# An antibody Fv against the strands and loops of an Imm33 domain

The surface covered by this antibody Fv was a patch of strands bearing aromatic and charged side chains, bordered by loops and a short helical stretch. It belonged to the target, a bacterial immunity protein containing an Imm33 domain.

Target sequence: MLWNFWNAWKIRKGIKKPIIFIENAGGCICTKSIFNGKTPIKWCFRVKSVAPEDNGWRFIGKSDSESYINIAENNVFLDFNTLANIDPSILMLYNMPVGTDLYIVKDKGKIRFFKTGTKEEIEIDYRSL

Starting design: VH: EVQLVQSGAEVKKPGASVKVSCKASGYLSNKLAIHWVRQAPGQGLEWIGYIHPTTGDITYARKFQGRVTMTADTSTSTVYMELSSLRSEDTAVYYCARASPLFSDAFAYWGQGTLVTVSS VL: DVQVTQSPSSLSASVGDRVTITCRSSQSLVNLEGKNELSWYLHKPGKAPQLLIYEASKRASGVPDRFSGSGSGTDFTLTISSLQPEDFATYYCQQYITDHRTFGQGTKVEIK

Predicted structure:
């Protein structure tokens, strides 16, 4: 984890190539505040791809206001692996289907995922990858 | 600049049905649950239920179970609330409202309201 | 369902008065992140309801600082520190700890 903070900064600056966790993972969209390290990911959802390179994943930060999110220039399209080097927790989400819509709760060092708009926790089974 | 724009006023007879629409705008228009709330004359606010346009998740208040149906058309960013077997007590202003985890699920955005009048 | 009960049902006050409205929940409204899932709304006839307070104590965007919320767990208060003429309205609390939302019965604030 310690090298991940410094490596994340180098990846954000374009100094270091990201580790490829998933071959041909595609691209996704996150807010600039996530990419720049200003806020952790809070909201994760997957929409139908809008281009061949788009895997449909969308990520919104804990501190992002709705007015911030609604400005297109505050969102970036990037390789899924690049974002995973910044926040590896998204690797758990990769194979979840289009229509997935979850929020993250950090509970004493554990990352927990809940269905957005509900109190229902989702357990993610990576073994079916 | 989230906007929720509702369909116009309706006049119905007892026993009929009414279908009210709510069109959402903005980047997140299909990504957040749309709730329905009404206020009858001289009464308080009453929650009816919600639909999540993309996931299809639906919850109805117990009072309306069996009489209300919510649907969504994501191609137009529009949700619908249909209330059947109308009674005079269903005369009310019906509002759509949007919940968001970014606002702790509080209703920060509201439609302008749709007056539904049920009279013989 | 989680019930929320407001007090008083109505009140009369003069411009400049401090007004308090209470909301009591049938169960704790504290979520997994330690936040109280209670909101307050202002509603005037002919207008959409307006969010005033969320998470029990946070003012929504554009809400004047004379409005404040307090409380935790089951007991909550909305305070208007200096009542203005435009504050004539009915005020509602709402719990959002569960998927089934419930509003308080409302508190009508009338100016003398």

Nothing here was measured: the structures were computed, and every outcome was inferred from them. Binder residues carry H: for the heavy chain or L: for the light chain, while target residues have no prefix. Numbering runs sequentially along each chain and follows no antibody scheme. Each round was compared with the working design, the best variant up to that point.

## Along the loop from K115 to K119

Round 1 made the edit H:A33P in CDR-H1, and the modelled interface improved greatly. Alanine had made no consistent contact, whereas proline rested against G117. Nearby, H:L102 gained packing on K42 and W43 and a backbone hydrogen bond to Y103. Glycine leaves the target's backbone exposed, and a compact ring probably suited that surface while also stiffening CDR-H1. The edit entered the working design.

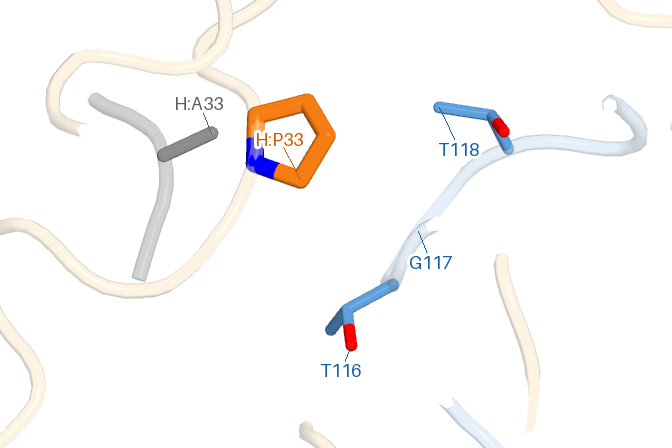
H:A33P is shown beside T116, G117 and T118, with the old side chain in gray, the new one in orange and target residues in blue. Each close-up shows one of several predicted models, with close polar atoms joined by dashes; only those that persist from model to model count as bonds in the text.

In round 2, L:T98W in CDR-L3 sharply reduced predicted binding. Threonine had only grazed K119, and with tryptophan the complex could not be modelled with confidence. The large indole may have lacked room, although no reliable structure was available to show it. Threonine stayed.

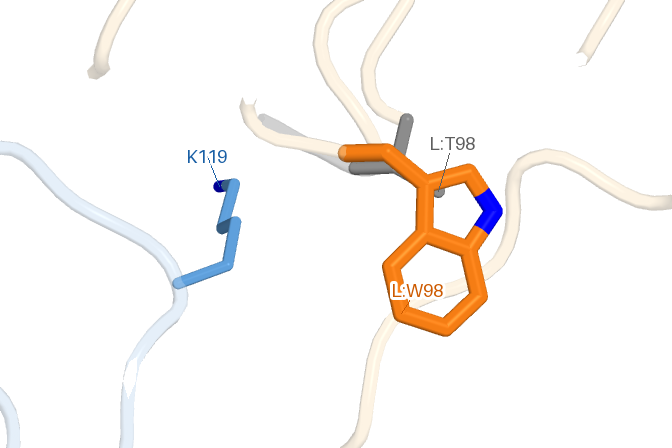
L:T98W is shown near K119.

Round 3 tried H:P33Y, and the modelled interface deteriorated. Tyrosine reached beyond G117 to T116 and T118, and H:L102 gained packing on Y103, but H:Y50 left T118 and H:F103 left S63. The larger ring seemed to win its contacts at the expense of other residues, so touching more of the target did not mean fitting it better. Proline was kept.

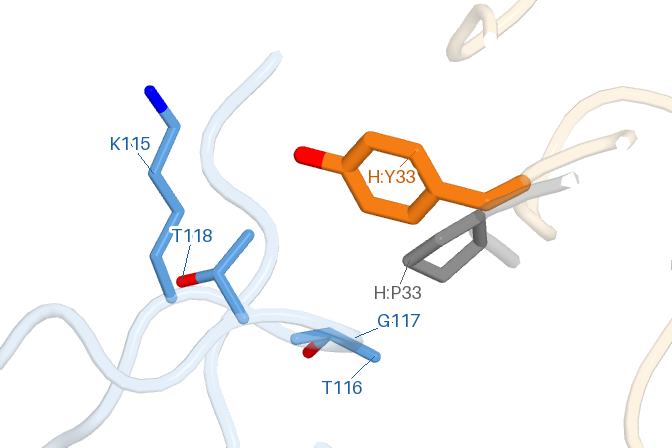
H:P33Y is shown with the target loop from K115 to T118.

Predicted binding was reduced in round 4 by H:D57H in CDR-H2. Aspartate had packed against K115 and formed a salt bridge with it, while histidine merely brushed K115 and T118. Among other shifts, the hydrogen bond from H:H52 to D101 disappeared. A mostly neutral ring was probably a poor substitute for a carboxylate facing lysine, and the edit was dropped.

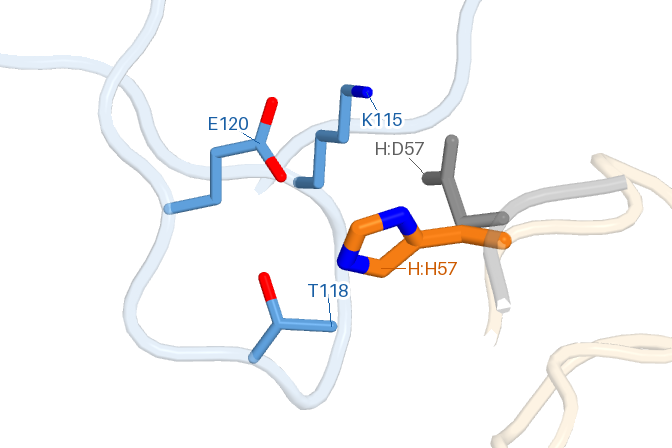
H:D57H is shown with K115, T118 and E120.

## Around E66 and K119

Round 5 introduced H:P101L in CDR-H3, which reduced predicted binding. Leucine lay against W43 and E66 just as proline had, yet the hydrogen bonds from H:H52 to D101 and from the H:L102 backbone to Y103 were lost. This suggested that proline mattered for the loop shape it imposed as well as for the surface it covered. It remained in place.

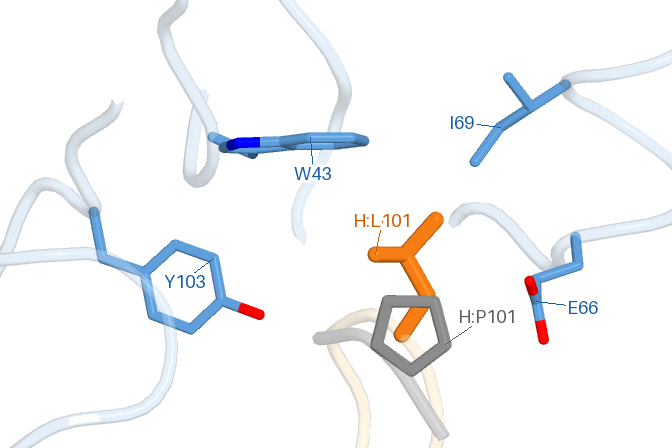
H:P101L is shown among W43, E66, I69 and Y103.

With H:R98H at the base of CDR-H3, round 6 left predicted binding about the same. Arginine's salt bridge to E66 vanished, and histidine found no lasting partner. Packing shifted elsewhere, with H:L28, for example, leaving E66 and reaching F45. Either the bridge contributed little or the rearrangement offset its loss. The working design retained arginine.

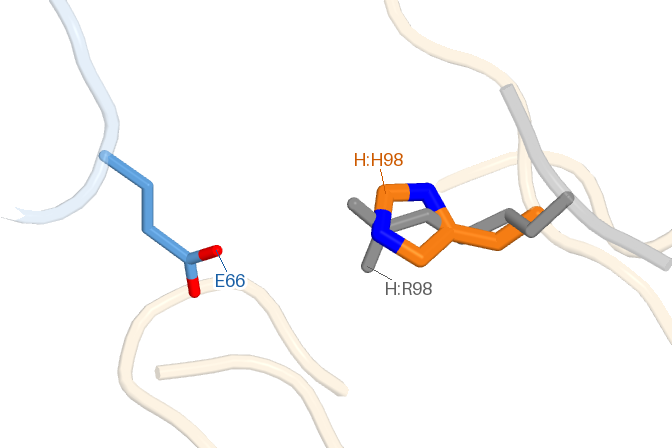
H:R98H is shown beside E66.

Round 7 lengthened an acidic side chain in CDR-H3 through H:D105E, and predicted binding was essentially unchanged. Aspartate had formed a salt bridge with K119, whereas glutamate leaned on G117. Conserving the charge therefore did not conserve the contact, though the exchange appeared roughly even. The edit was not carried forward.

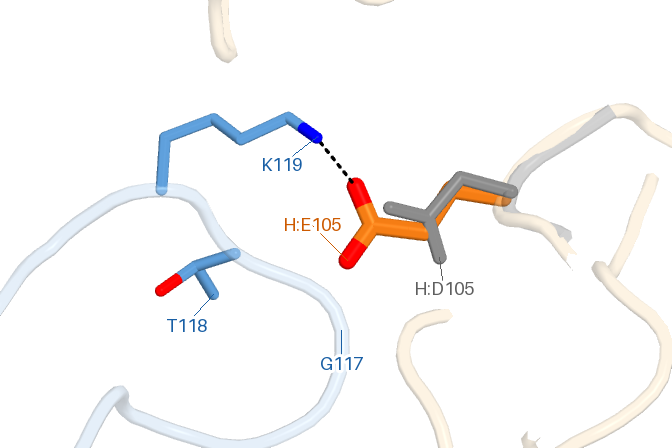
H:D105E is shown with G117, T118 and K119.

Round 8 reversed a charge in CDR-L1 with L:E37R, and the modelled interface deteriorated severely. Glutamate had made a salt bridge to K119, but the arginine variant had no dependable placement on the target. Repulsion from the lysine, perhaps compounded by arginine's length, was a plausible cause that could not be confirmed. Glutamate stayed.

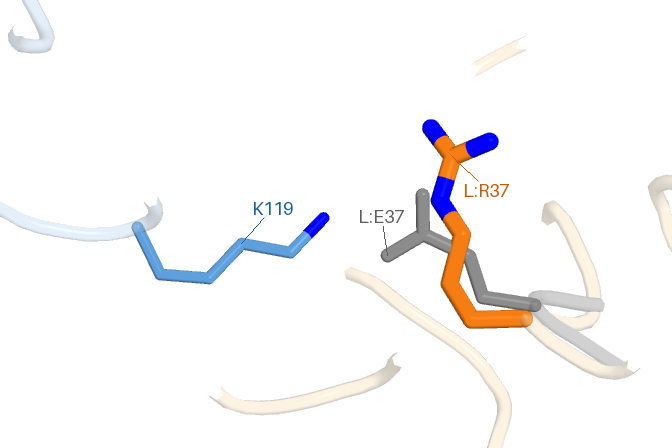
L:E37R is shown near K119, with the variant laid onto the earlier design's pose.

## The strand face and its neighboring loop

In round 9, H:K31Q in CDR-H1 improved predicted binding. Both side chains packed on W43 and F45. Elsewhere, H:V2 gained contact with E66, while H:L102 lost its backbone hydrogen bond to Y103 and H:F103 left S63. These contacts did not clearly explain the gain, although a neutral amide may be easier than a charged amine to shield from water against an aromatic patch. Glutamine joined the working design.

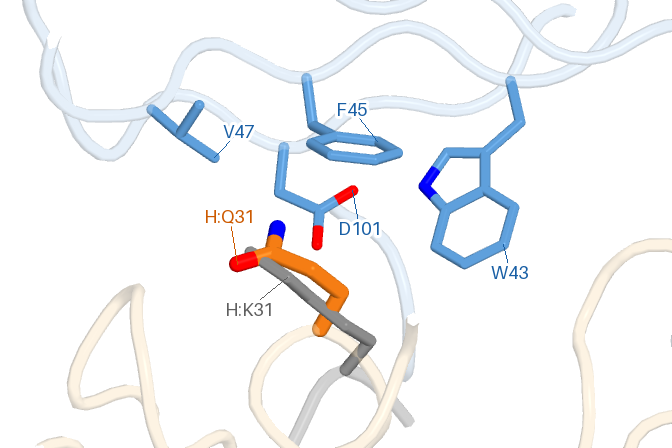
H:K31Q is shown with W43, F45, V47 and D101.

Round 10 tested L:E33S in CDR-L1, and predicted binding held level. Serine gave up glutamate's salt bridge to K42 and its packing on V105. Meanwhile, H:L28 reached F45, and H:L102 packed on Y103 and recovered its hydrogen bond there. Those heavy-chain gains may have balanced the loss. The edit was set aside.

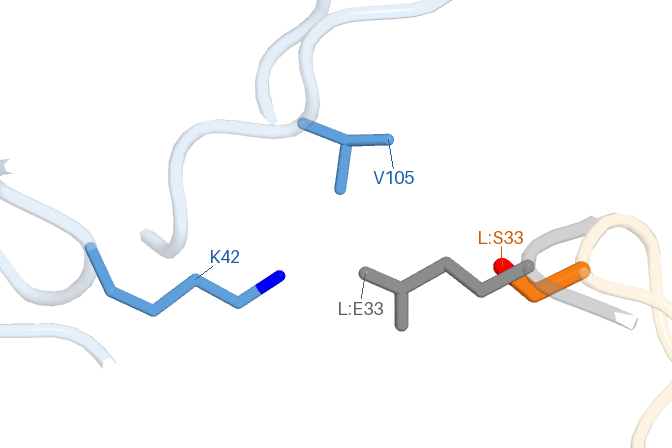
L:E33S is shown beside K42 and V105.

The modelled interface deteriorated in round 11 with H:H52N in CDR-H2. Asparagine preserved the hydrogen bond to D101 but lacked histidine's packing against it. Although CDR-H1 gained contacts, K119 lost its salt bridge with H:D105 and its packing with L:D99. The imidazole ring apparently supplied a useful shape in addition to a polar group, and histidine was retained.

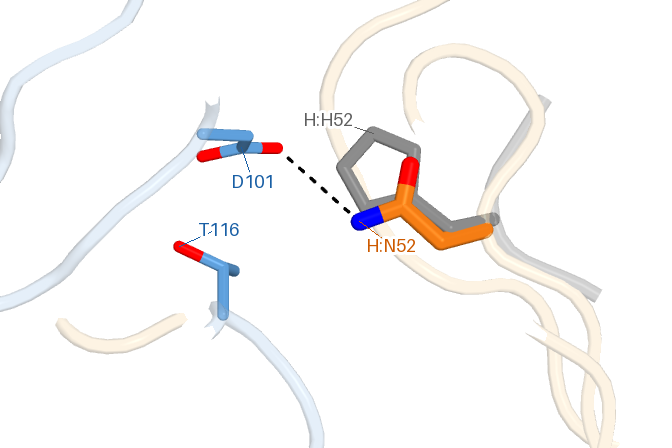
H:H52N is shown with D101 and T116.

Round 12 returned to CDR-H1 with H:P33H, and predicted binding was reduced. Histidine still covered G117 and added a hydrogen bond to the T116 backbone, but the H:D57 salt bridge to K115 and the L:D99 packing on K119 were lost. As with tyrosine, a larger ring seemed to disturb other contacts along this target loop. Proline, which had also outranked the smaller alanine, stayed.

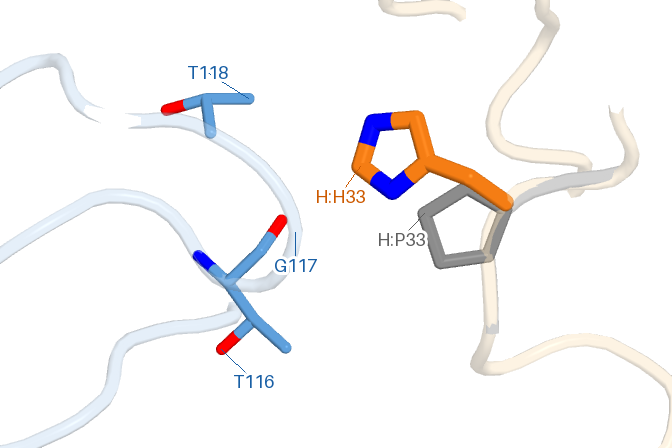
H:P33H is shown against T116, G117 and T118.

In round 13, L:E33D in CDR-L1 greatly reduced predicted binding. The shorter acid maintained neither the K42 salt bridge nor the V105 packing. Serine had lost the same contacts without a penalty, so their absence alone could not explain this result. One possibility was that aspartate held an unpaired charge unfavorably close to the loop backbone. Glutamate was kept.

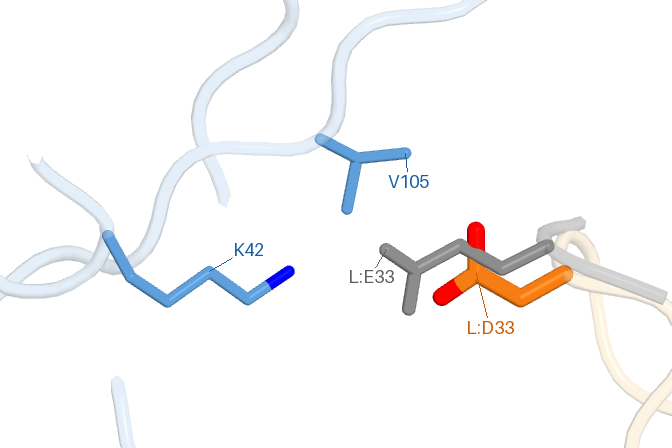
L:E33D is shown with K42 and V105.

## Where CDR-H3 and CDR-L3 met the target

Round 14 combined H:F103D in CDR-H3 with L:D99E in CDR-L3, and the modelled interface improved. Phenylalanine had touched S65, while its replacement had no regular target partner. The light-chain glutamate reproduced its predecessor's packing on T118 and K119 and its hydrogen bond to the K119 backbone. Elsewhere, H:L102 gained packing and a backbone hydrogen bond with Y103, H:T55 met D101, and L:E33 left V105. Neither edit was tried alone, so the gain could not be assigned to either. Both were carried forward.

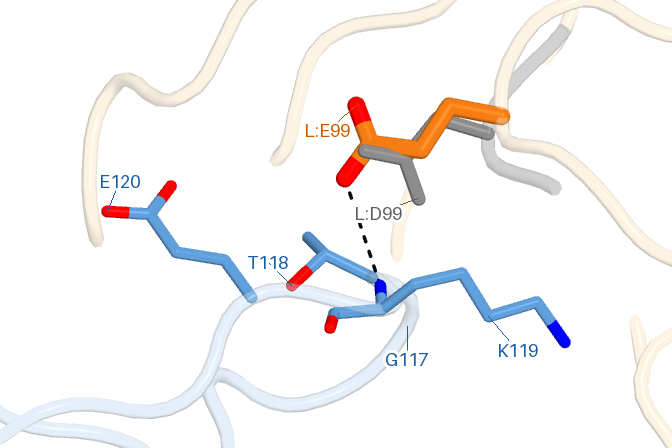
L:D99E is shown with the target loop from G117 to E120.

Round 15 removed a CDR-L3 side chain with L:Y96G, and predicted binding was improved. The hydrogen bond to K119 survived, since it came from the binder's backbone. H:D57 gained packing on T118 and L:E33 returned to V105, but L:E37 lost its salt bridge to K119, and the positive L:R101 came close to that lysine. These mixed changes offered no clear explanation, though removing the ring may have let the loops settle differently. Glycine became part of the working design.

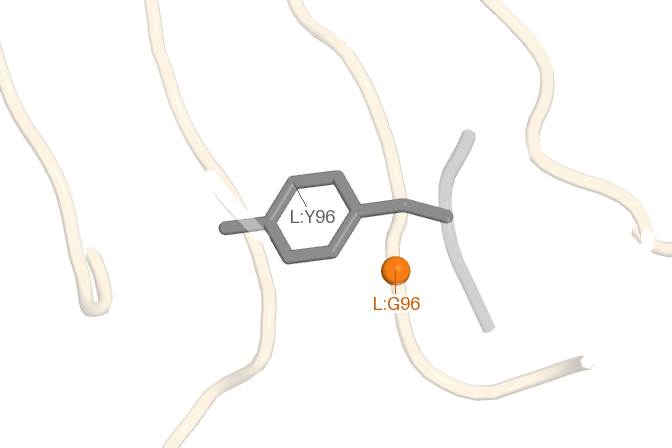
L:Y96G is shown with no target residue close enough to be drawn.

With H:S104F in CDR-H3, round 16 improved the modelled interface. Serine had made no persistent contact, whereas phenylalanine packed against K42, W43, Y103 and T116. H:L102 moved off K42 and W43 and onto S63, and H:P101 gained a backbone hydrogen bond to K42. Aromatic rings and the hydrocarbon stem of a lysine offer a largely nonpolar surface, which the phenyl ring probably covered better than the nearby leucine had. The edit was adopted.

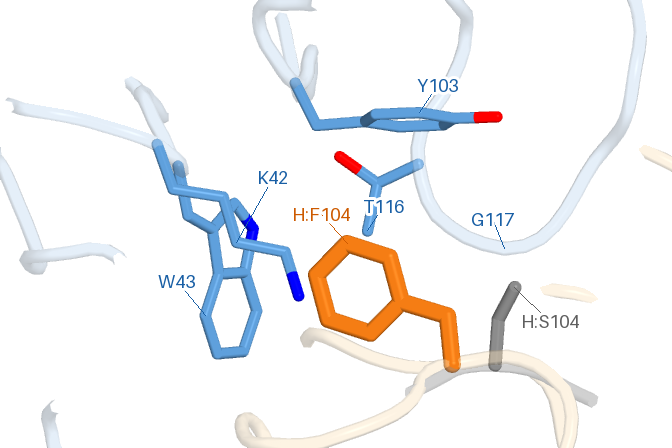
H:S104F is shown among K42, W43, Y103, T116 and G117.

Round 17 tried L:E99N in CDR-L3, with no appreciable change in predicted binding. Asparagine kept the packing on T118 and K119 and the hydrogen bond to the K119 backbone, and L:R101 no longer sat close to that lysine. A negative charge thus appeared unnecessary for these contacts. The working design kept glutamate.

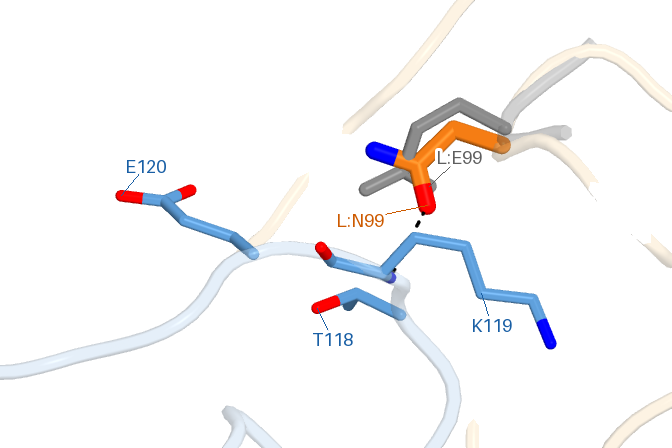
L:E99N is shown with T118, K119 and E120.

## The interface as a whole

The highest-ranked variant was the working design from round 16, carrying H:K31Q, H:A33P, H:F103D, H:S104F, L:Y96G and L:D99E. Its predicted binding was greatly improved over the start, and its interface was modelled with confidence.

Final design: VH: EVQLVQSGAEVKKPGASVKVSCKASGYLSNQLPIHWVRQAPGQGLEWIGYIHPTTGDITYARKFQGRVTMTADTSTSTVYMELSSLRSEDTAVYYCARASPLDFDAFAYWGQGTLVTVSS VL: DVQVTQSPSSLSASVGDRVTITCRSSQSLVNLEGKNELSWYLHKPGKAPQLLIYEASKRASGVPDRFSGSGSGTDFTLTISSLQPEDFATYYCQQGITEHRTFGQGTKVEIK

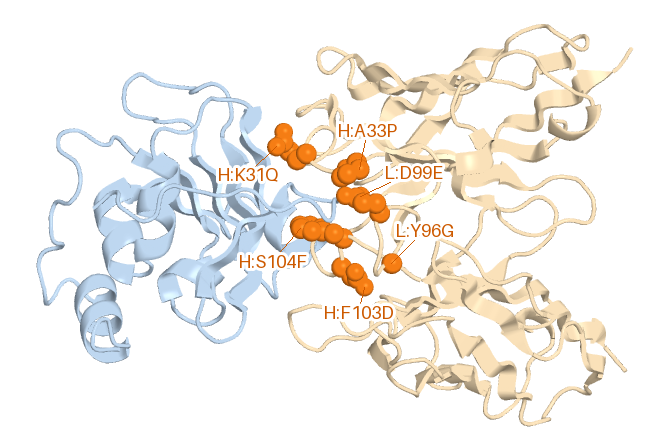
The whole final complex is shown with the target in pale blue, the binder in pale orange and side chains that differ from the start as orange spheres.

On the strand face, the predictions favored broad, uncharged coverage of W43 and its neighbors. H:L28, H:Q31, H:L32, H:P101 and H:F104 supplied it, with glutamine preferred to lysine at H:31, proline to leucine at H:101, and an aromatic ring to serine at H:104. Against D101, they favored histidine at H:52, which both packed and hydrogen bonded.

Along the loop from K115 to K119, they favored a compact proline at H:33 against G117, an acid at H:57 facing K115, and glycine at L:96, where the backbone made the contact. L:99 accepted either glutamate or asparagine, while aspartate at H:103 was supported only in combination with L:D99E.

The predictions argued against aromatic rings at H:33, tryptophan at L:98, arginine at L:37 and aspartate at L:33. By contrast, the salt bridges from H:R98, H:D105 and L:E33 could each be lost with little predicted effect, given a suitable replacement. Overall, they favored side chains that covered the aromatic patch and followed the adjoining loop without crowding it.